User: The target is the flagellar biosynthesis protein FlgN from Pseudomonadaceae.

Target sequence: MEHLNTLFSTAIVDAESFTALLDQEHKALVDRDMPALELLLAEKAPLVTSLAEHDRAIITYCQQMGIQPGESLEHHLATTQTAALLSTYHAFKDALQRCKTANERNARLIRHSQQATGQLLDLLRNQGESSQNIYDSQGLSSRSGTPRNLTKV

Starting binder: SDKHKSITEKMPDILTTAAITPKVFEIFRLVLAIAKGLNTLSDEEIQAKYARIAELQEQFKELKN

Structure prediction before any mutation:
Amino acid sequence: MEHLNTLFSTAIVDAESFTALLDQEHKALVDRDMPALELLLAEKAPLVTSLAEHDRAIITYCQQMGIQPGESLEHHLATTQTAALLSTYHAFKDALQRCKTANERNARLIRHSQQATGQLLDLLRNQGESSQNIYDSQGLSSRSGTPRNLTKV
Amino acid sequence: SDKHKSITEKMPDILTTAAITPKVFEIFRLVLAIAKGLNTLSDEEIQAKYARIAELQEQFKELKN
Repeated sequence: MEHLNTLFSTAIVDAESFTALLDQEHKALVDRDMPALELLLAEKAPLVTSLAEHDRAIITYCQQMGIQPGESLEHHLATTQTAALLSTYHAFKDALQRCKTANERNARLIRHSQQATGQLLDLLRNQGESSQNIYDSQGLSSRSGTPRNLTKV
Repeated sequence: SDKHKSITEKMPDILTTAAITPKVFEIFRLVLAIAKGLNTLSDEEIQAKYARIAELQEQFKELKN
């Protein structure tokens, strides 16, 4: 139980730090500030790792406590734990929701950039049909990662 | 379906998006660098950037599976 409270408290700090980086990333995306985007990618990496560890630890707790599939962790904590731990859990959920909202905002901008990037890539390849497969294997394929049409003749 | 994992329900979504974002961003930078450098970059430099784009697209595909 001390372990779980520490997990939630640490996860809150990490989620809030990640949200702050996402807000900075949003400004850098809007401003096309590429050096800032690179720095932010490096700063986000350890928080991604830490959040993944928190996620795994919470799943392990549920398994160890015999919490059944479909059973609410909130209800379990409310009936078996202190009010203080339940309060920390609610703060953690709120921090994750803010993080998710900021992440979705940035993901929309990145997706729009990805679409524009694809259009520009098509133009660079003589407006050829690179729609065939952006998920294809690289280097050895005659697909969208290779500028064959630009250099062939 | 493990609904007791509702507290981590948002975390996998965040982690997935965070994992793909660097790849999308780097592809974007590479394509812009090619477009801006068509008249100044050597053919070797352009080919190297296309090769990196293809590598990132493969890594992106693995993350999205």

Every structure and outcome here comes from prediction, not from measurement.

What does the binder swap Glu58→Lys do?

Advisor: It is predicted to be harmless, and the starting design remains the incumbent, the best so far. Neither side chain keeps a steady hold on the target from this spot in the binder's second helix, which may be why reversing the charge matters so little.

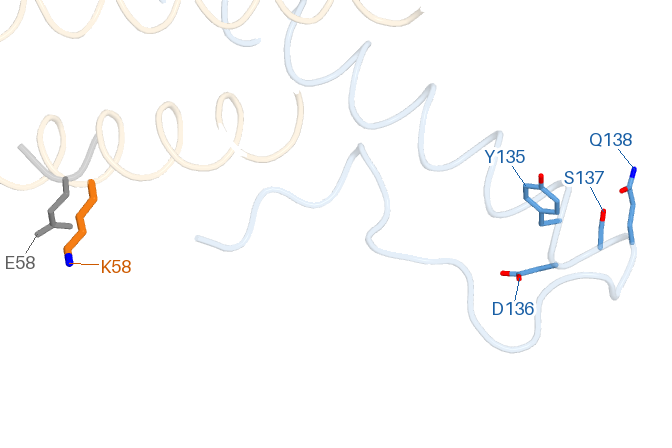
Glu58→Lys, with the old side chain in gray, the new one in orange, and target Tyr135, Asp136, Ser137 and Gln138 in blue. Throughout, dashed lines are the polar contacts of just the one model drawn; the discussion ignores those that don't recur across predictions.

User: What about Ile14→Arg?

Advisor: This mutant is a poorer predicted binder and is dropped. Ile14, in the binder's first helix, rests against target Phe18. With arginine the complex cannot be modelled reliably, so its contacts are unknown, but a long, charged side chain probably suits this hydrophobic spot badly.

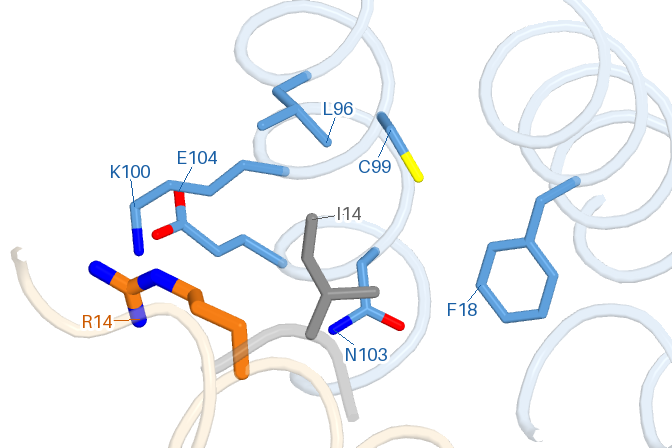
Ile14→Arg, laid onto the incumbent's pose, near target Phe18, Leu96, Cys99, Lys100 and Asn103.

User: How does Phe28→Gln fare?

Advisor: It outperforms the start by a wide margin in silico and becomes the incumbent. The first-helix phenylalanine leans on target Met34, whereas glutamine hydrogen-bonds to target Ser113. The pose shifts, and binder Leu15 leaves target Val48. Trading a bulky aromatic ring for a polar side chain may let the helix settle more favorably.

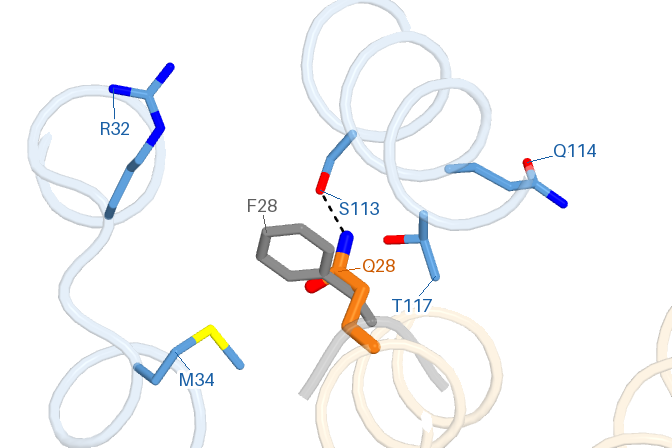
Phe28→Gln beside target Met34, Ser113, Gln114 and Thr117.

User: And His4→Tyr together with Phe25→Met?

Advisor: The pair is predicted to be harmful, so neither is kept. In the binder's opening loop, His4 has no stable partner, while tyrosine reaches target Ile59. In the first helix, Phe25 nestles among target Leu29, Met34, Leu37 and Leu41; methionine retains only Met34 and Leu37, and the pose moves. Thinner coverage of that hydrophobic patch is a plausible cause, though the swaps cannot be judged separately.

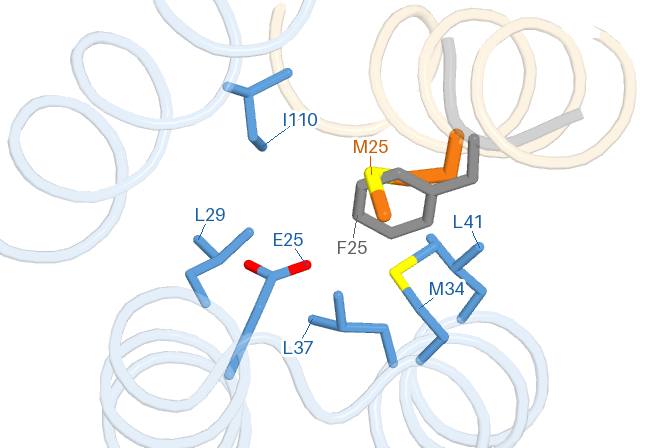
Phe25→Met among target Leu29, Met34, Leu37 and Leu41.

User: What happens with Pro12→Gln and Ala18→Gln?

Advisor: Together they give a better predicted binder, and both are carried forward. Both lie in the first helix. Pro12 has no lasting target contact, but Gln12 hydrogen-bonds to target Asp55. Gln18 keeps alanine's contact with target Val48, adds target Phe18, and hydrogen-bonds to target Lys44 and Asn103. The amides seem well matched to these polar groups, and removing proline may steady the helix, but neither swap can take sole credit.

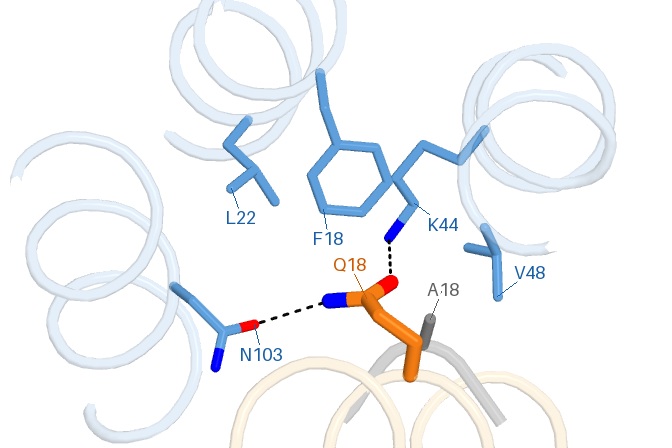
Ala18→Gln with target Phe18, Lys44, Val48 and Asn103.

User: Does Gln57→Ile change anything?

Advisor: It ties with the incumbent in silico and is not adopted. Either side chain at this second-helix position only grazes target Leu121, so the added hydrophobicity probably has little to work with.

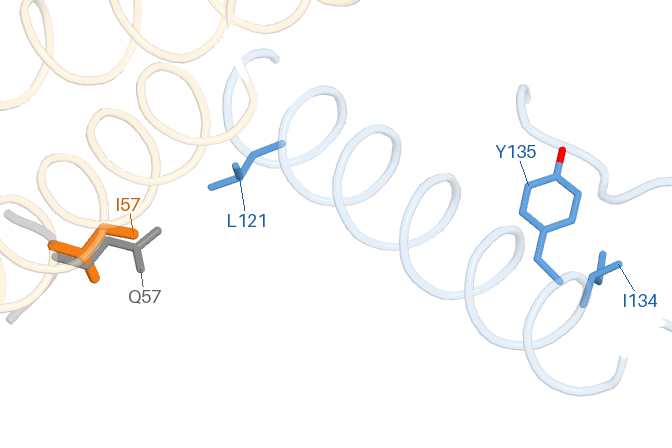
Gln57→Ile near target Leu121, Ile134 and Tyr135.

User: What about Gln28→Ser?

Advisor: The swap is predicted to be harmless, and Gln28 stays. Glutamine hydrogen-bonds to target Ser113 and lies against target Thr117, while serine bonds to Thr117 instead. This hydroxyl-bearing stretch apparently accepts polar partners of different lengths, with no particular need for the Ser113 bond.

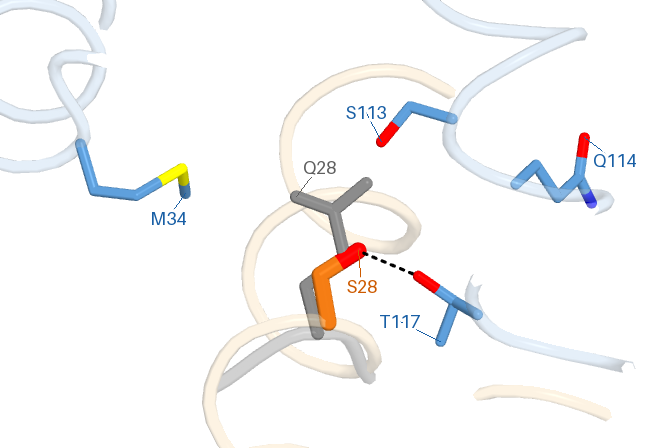
Gln28→Ser beside target Met34, Ser113, Gln114 and Thr117.

User: How does Lys10→Gly do?

Advisor: It is neither a better nor a poorer predicted binder, so the incumbent stands. From the first helix, Lys10 lies along target Leu96 and Lys100 and hydrogen-bonds to target Gln97. Glycine merely brushes Lys100. Binder Ile7 also loses target Lys93 and Leu96, while binder Ile14 regains target Phe18. The contacts do not readily explain why such losses cost so little.

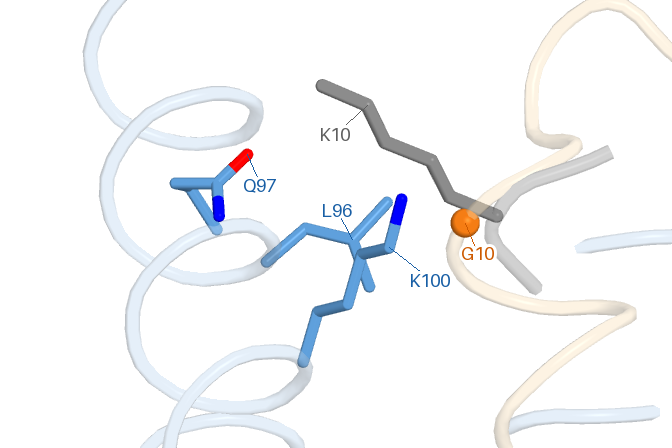
Lys10→Gly facing target Leu96, Gln97 and Lys100.

User: And Leu15→Asp with Lys61→Phe?

Advisor: This mutant underperforms badly in silico and is discarded. Leu15 in the first helix sits against target Ala52, whereas aspartate only skims target Val48. The pose shifts, separating binder Ile7 from target Lys93 and binder Met11 from target Leu96. Position 61, in the second helix, has no steady partner before or after. Placing a carboxylate against a nonpolar surface is therefore the likelier culprit, although that swap is not tested alone.

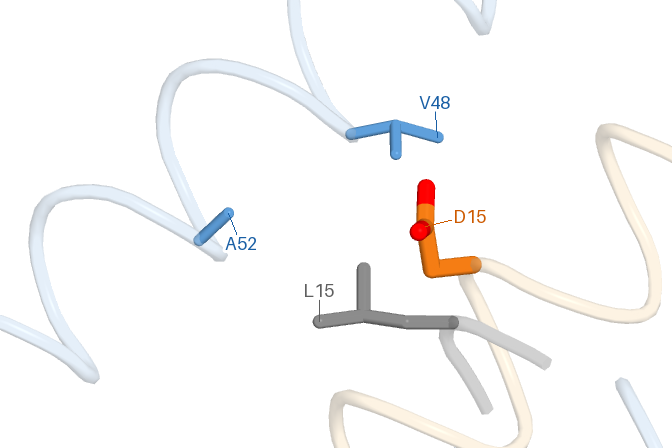
Leu15→Asp next to target Val48 and Ala52.

User: What does Lys5→Met do?

Advisor: The prediction is essentially unchanged, and so is the incumbent. Lys5, in the binder's opening loop, sits near the similarly charged target Lys100. Methionine removes that pairing but finds no contact of its own. Any repulsion there is probably weak.

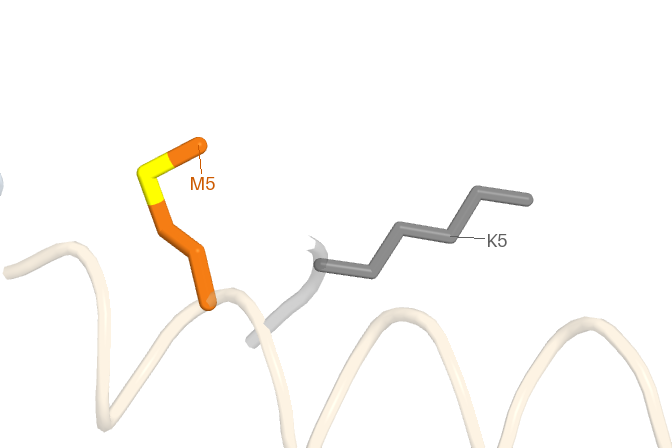
Lys5→Met, with the old binder laid onto the new pose and no target residue close enough to draw.

User: What about Lys10→Trp?

Advisor: It performs on a par with the incumbent in silico and is not kept. Tryptophan spreads across target Lys93, Leu96, Gln97 and Lys100, but lacks lysine's hydrogen bond to Gln97. Since glycine fares similarly, side-chain size seems to matter little here.

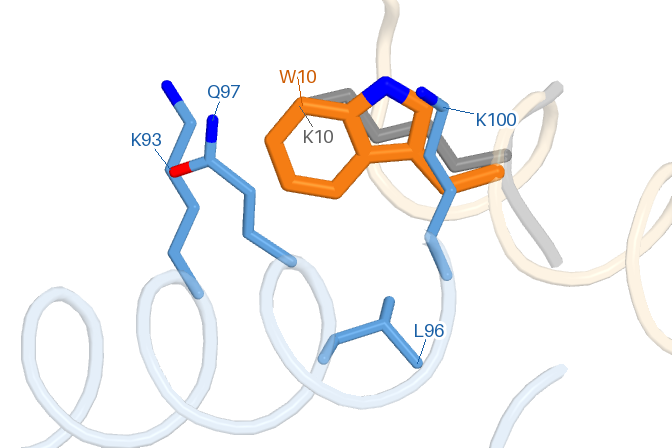
Lys10→Trp against target Lys93, Leu96, Gln97 and Lys100.

User: How about Tyr50→Phe?

Advisor: This is predicted to be harmless, and tyrosine stays. The second-helix ring meets target Leu121 and Arg125 in both forms, and phenylalanine also touches target Leu124. The hydroxyl appears dispensable.

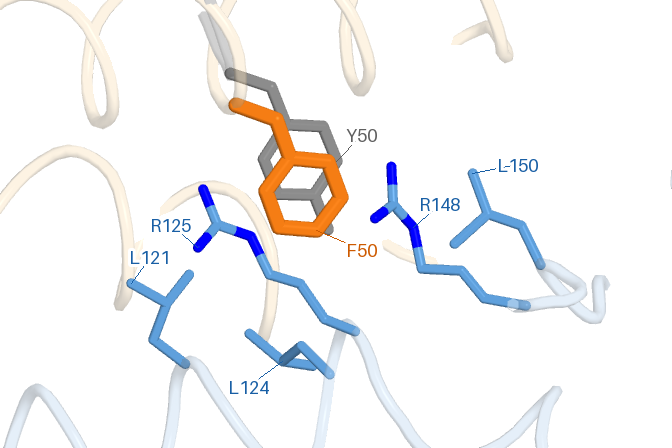
Tyr50→Phe with target Leu121, Leu124 and Arg125.

User: What comes of Thr8→Tyr plus Lys10→Ile?

Advisor: The mutant is a comparable predicted binder, so neither first-helix swap is retained. Tyr8 keeps threonine's contact with target Ile59 and extends to target Pro69. Ile10 preserves the contacts with target Leu96 and Lys100 but cannot hydrogen-bond to Gln97. Both swaps may be neutral, or small effects may cancel.

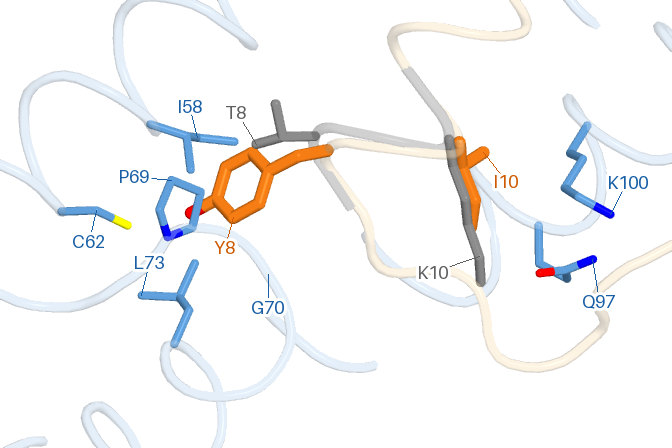
Thr8→Tyr and Lys10→Ile near target Ile58, Cys62, Pro69, Gln97 and Lys100.

User: And Met11→His with Val24→Lys?

Advisor: They match the incumbent in silico without replacing it. Both are in the first helix. Like methionine, His11 lies against target Leu51, Asp55 and Leu96, and it adds Phe92. Lys24 keeps valine's contacts with target Ile110 and Gln114 and gains a hydrogen bond to the latter. Elsewhere, binder Thr8 loses target Ile59, and binder Gln28 loses target Thr117. The new side chains cover much the same surface as the old, which may explain why their polarity is tolerated.

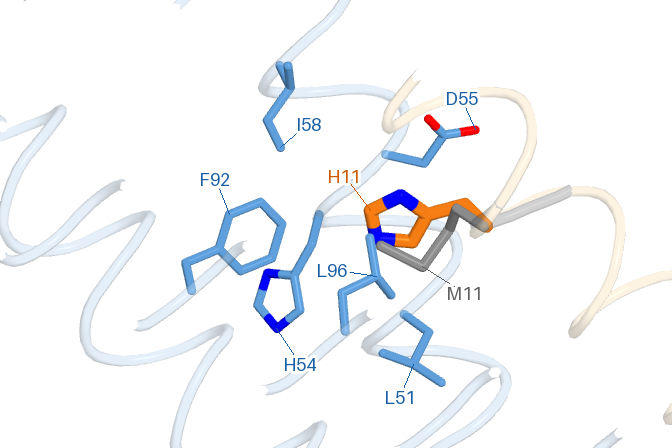
Met11→His among target Leu51, Asp55, Phe92 and Leu96.

User: What does Thr21→Tyr do?

Advisor: It is predicted to be neither helpful nor harmful, and Thr21 remains. This first-helix threonine makes only glancing contact with target Glu25, Leu41, Lys44 and Ile110. Tyrosine presses more fully against Glu25 and Ile110, but binder Val24 loses target Ile110 and binder Phe25 loses target Leu29. The larger ring may gain contact at its neighbors' expense.

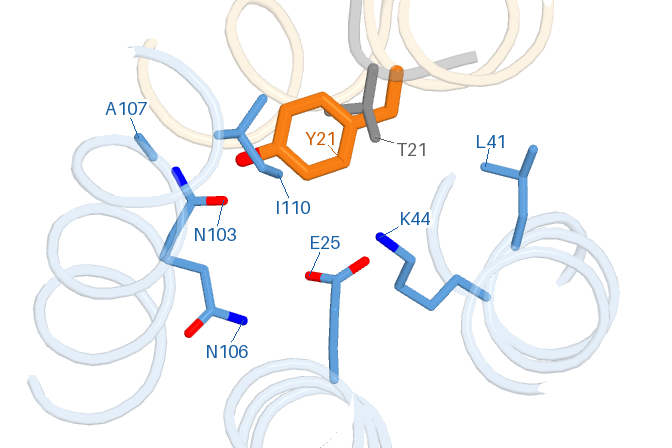
Thr21→Tyr amid target Glu25, Leu41, Lys44 and Ile110.

User: How does Phe60→Ile fare?

Advisor: It is predicted to be helpful, and this mutant becomes the incumbent. Phe60, in the second helix, rests on target Gln114, which isoleucine scarcely reaches. Reduced contact does not itself explain the gain. A smaller side chain might fit more easily beside that polar residue, but this is conjecture.

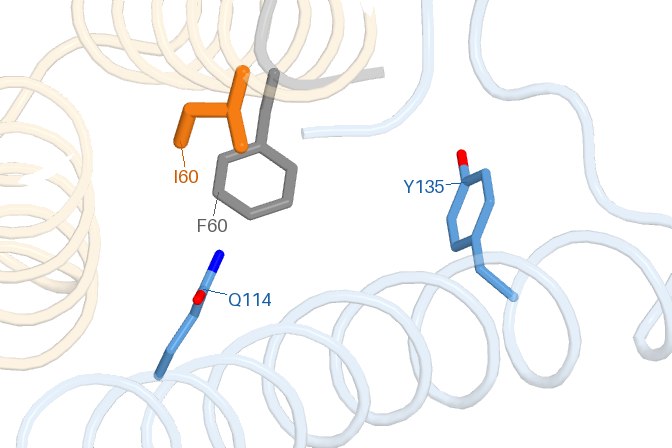
Phe60→Ile near target Gln114 and Tyr135.

User: What about Val31→Ser?

Advisor: It comes out level in silico, so valine is kept. From the first helix, Val31 touches target Thr117, Leu120 and Leu121. Serine holds only Leu121, and binder Tyr50 loses its own contact with that leucine. Full hydrophobic coverage here does not appear essential.

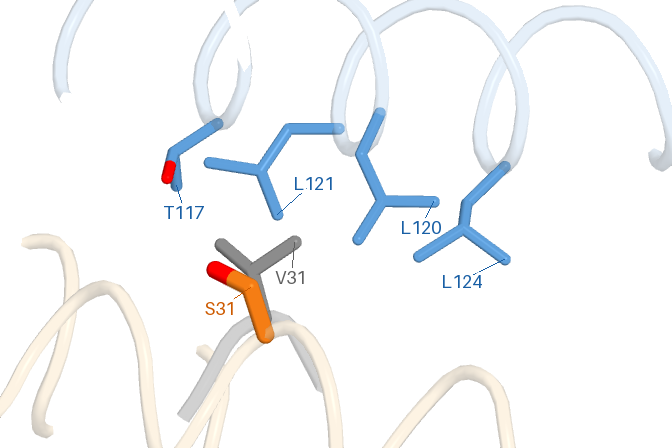
Val31→Ser facing target Thr117, Leu120, Leu121 and Leu124.

User: And Gln28→Lys?

Advisor: This is an equally good predicted binder, and the incumbent holds. Lysine gives up glutamine's contacts with target Ser113 and Thr117 and lies against target Met34, which binder Phe25 now touches too. The original Phe28 also meets Met34, so that contact is unlikely to be the ring's drawback. Glutamine, serine and lysine are all polar and nonaromatic, which seems to count for more than any particular hydrogen bond.

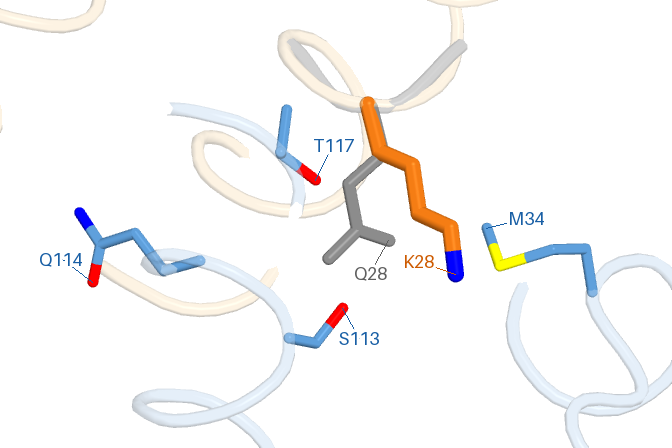
Gln28→Lys beside target Met34, Ser113, Gln114 and Thr117.

User: Which design is best overall?

Advisor: It is the one carrying Pro12→Gln, Ala18→Gln, Phe28→Gln and Phe60→Ile. It is a far better predicted binder than the start, and its interface is modelled with confidence.

Final binder: SDKHKSITEKMQDILTTQAITPKVFEIQRLVLAIAKGLNTLSDEEIQAKYARIAELQEQIKELKN

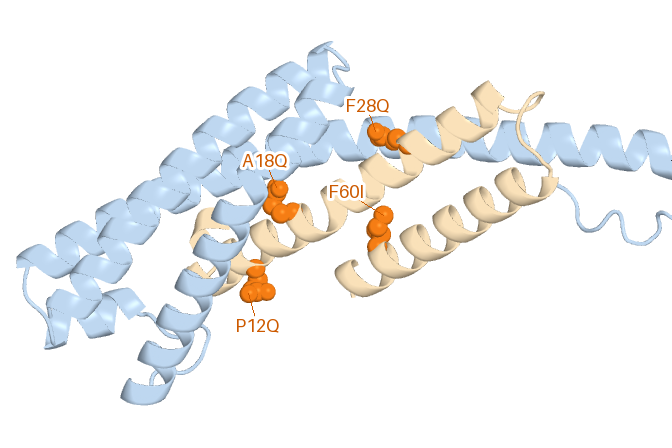
The whole final complex, with the target pale blue, the binder pale orange, and side chains that differ from the start as orange spheres.

User: What does FlgN want from a binder?

Advisor: The predictions favor a long helix that lays nonpolar side chains along the target's helices. Binder Ile7 and Met11 meet the surface around target Leu96, binder Ile14 lies by target Cys99, and binder Leu15 covers target Ala52. Binder Phe25 fills the patch at target Leu29, Leu37 and Leu41. Farther along, binder Ile34, Ala35, Tyr50 and Ile53 cover the region of target Leu121 and Leu124, though of these only position 50 is varied.

Polar side chains are favored in between. Glutamines at binder positions 12 and 18, supported only as a pair, reach target Asp55, Lys44 and Asn103. Binder position 28 does similarly well with glutamine, serine or lysine, and position 60 does better with isoleucine than phenylalanine. Modelled salt bridges join binder Asp13 to target Lys100 and binder Arg29 to target Glu38, but their value is untested. Binder position 10 accepts very different residues, and the swaps at 5, 57 and 58 make little difference.

The predictions argue against phenylalanine at binder position 28 and arginine at 14. With less certainty, because each comes paired with another swap, they also disfavor aspartate at 15 and methionine in place of the ring at 25.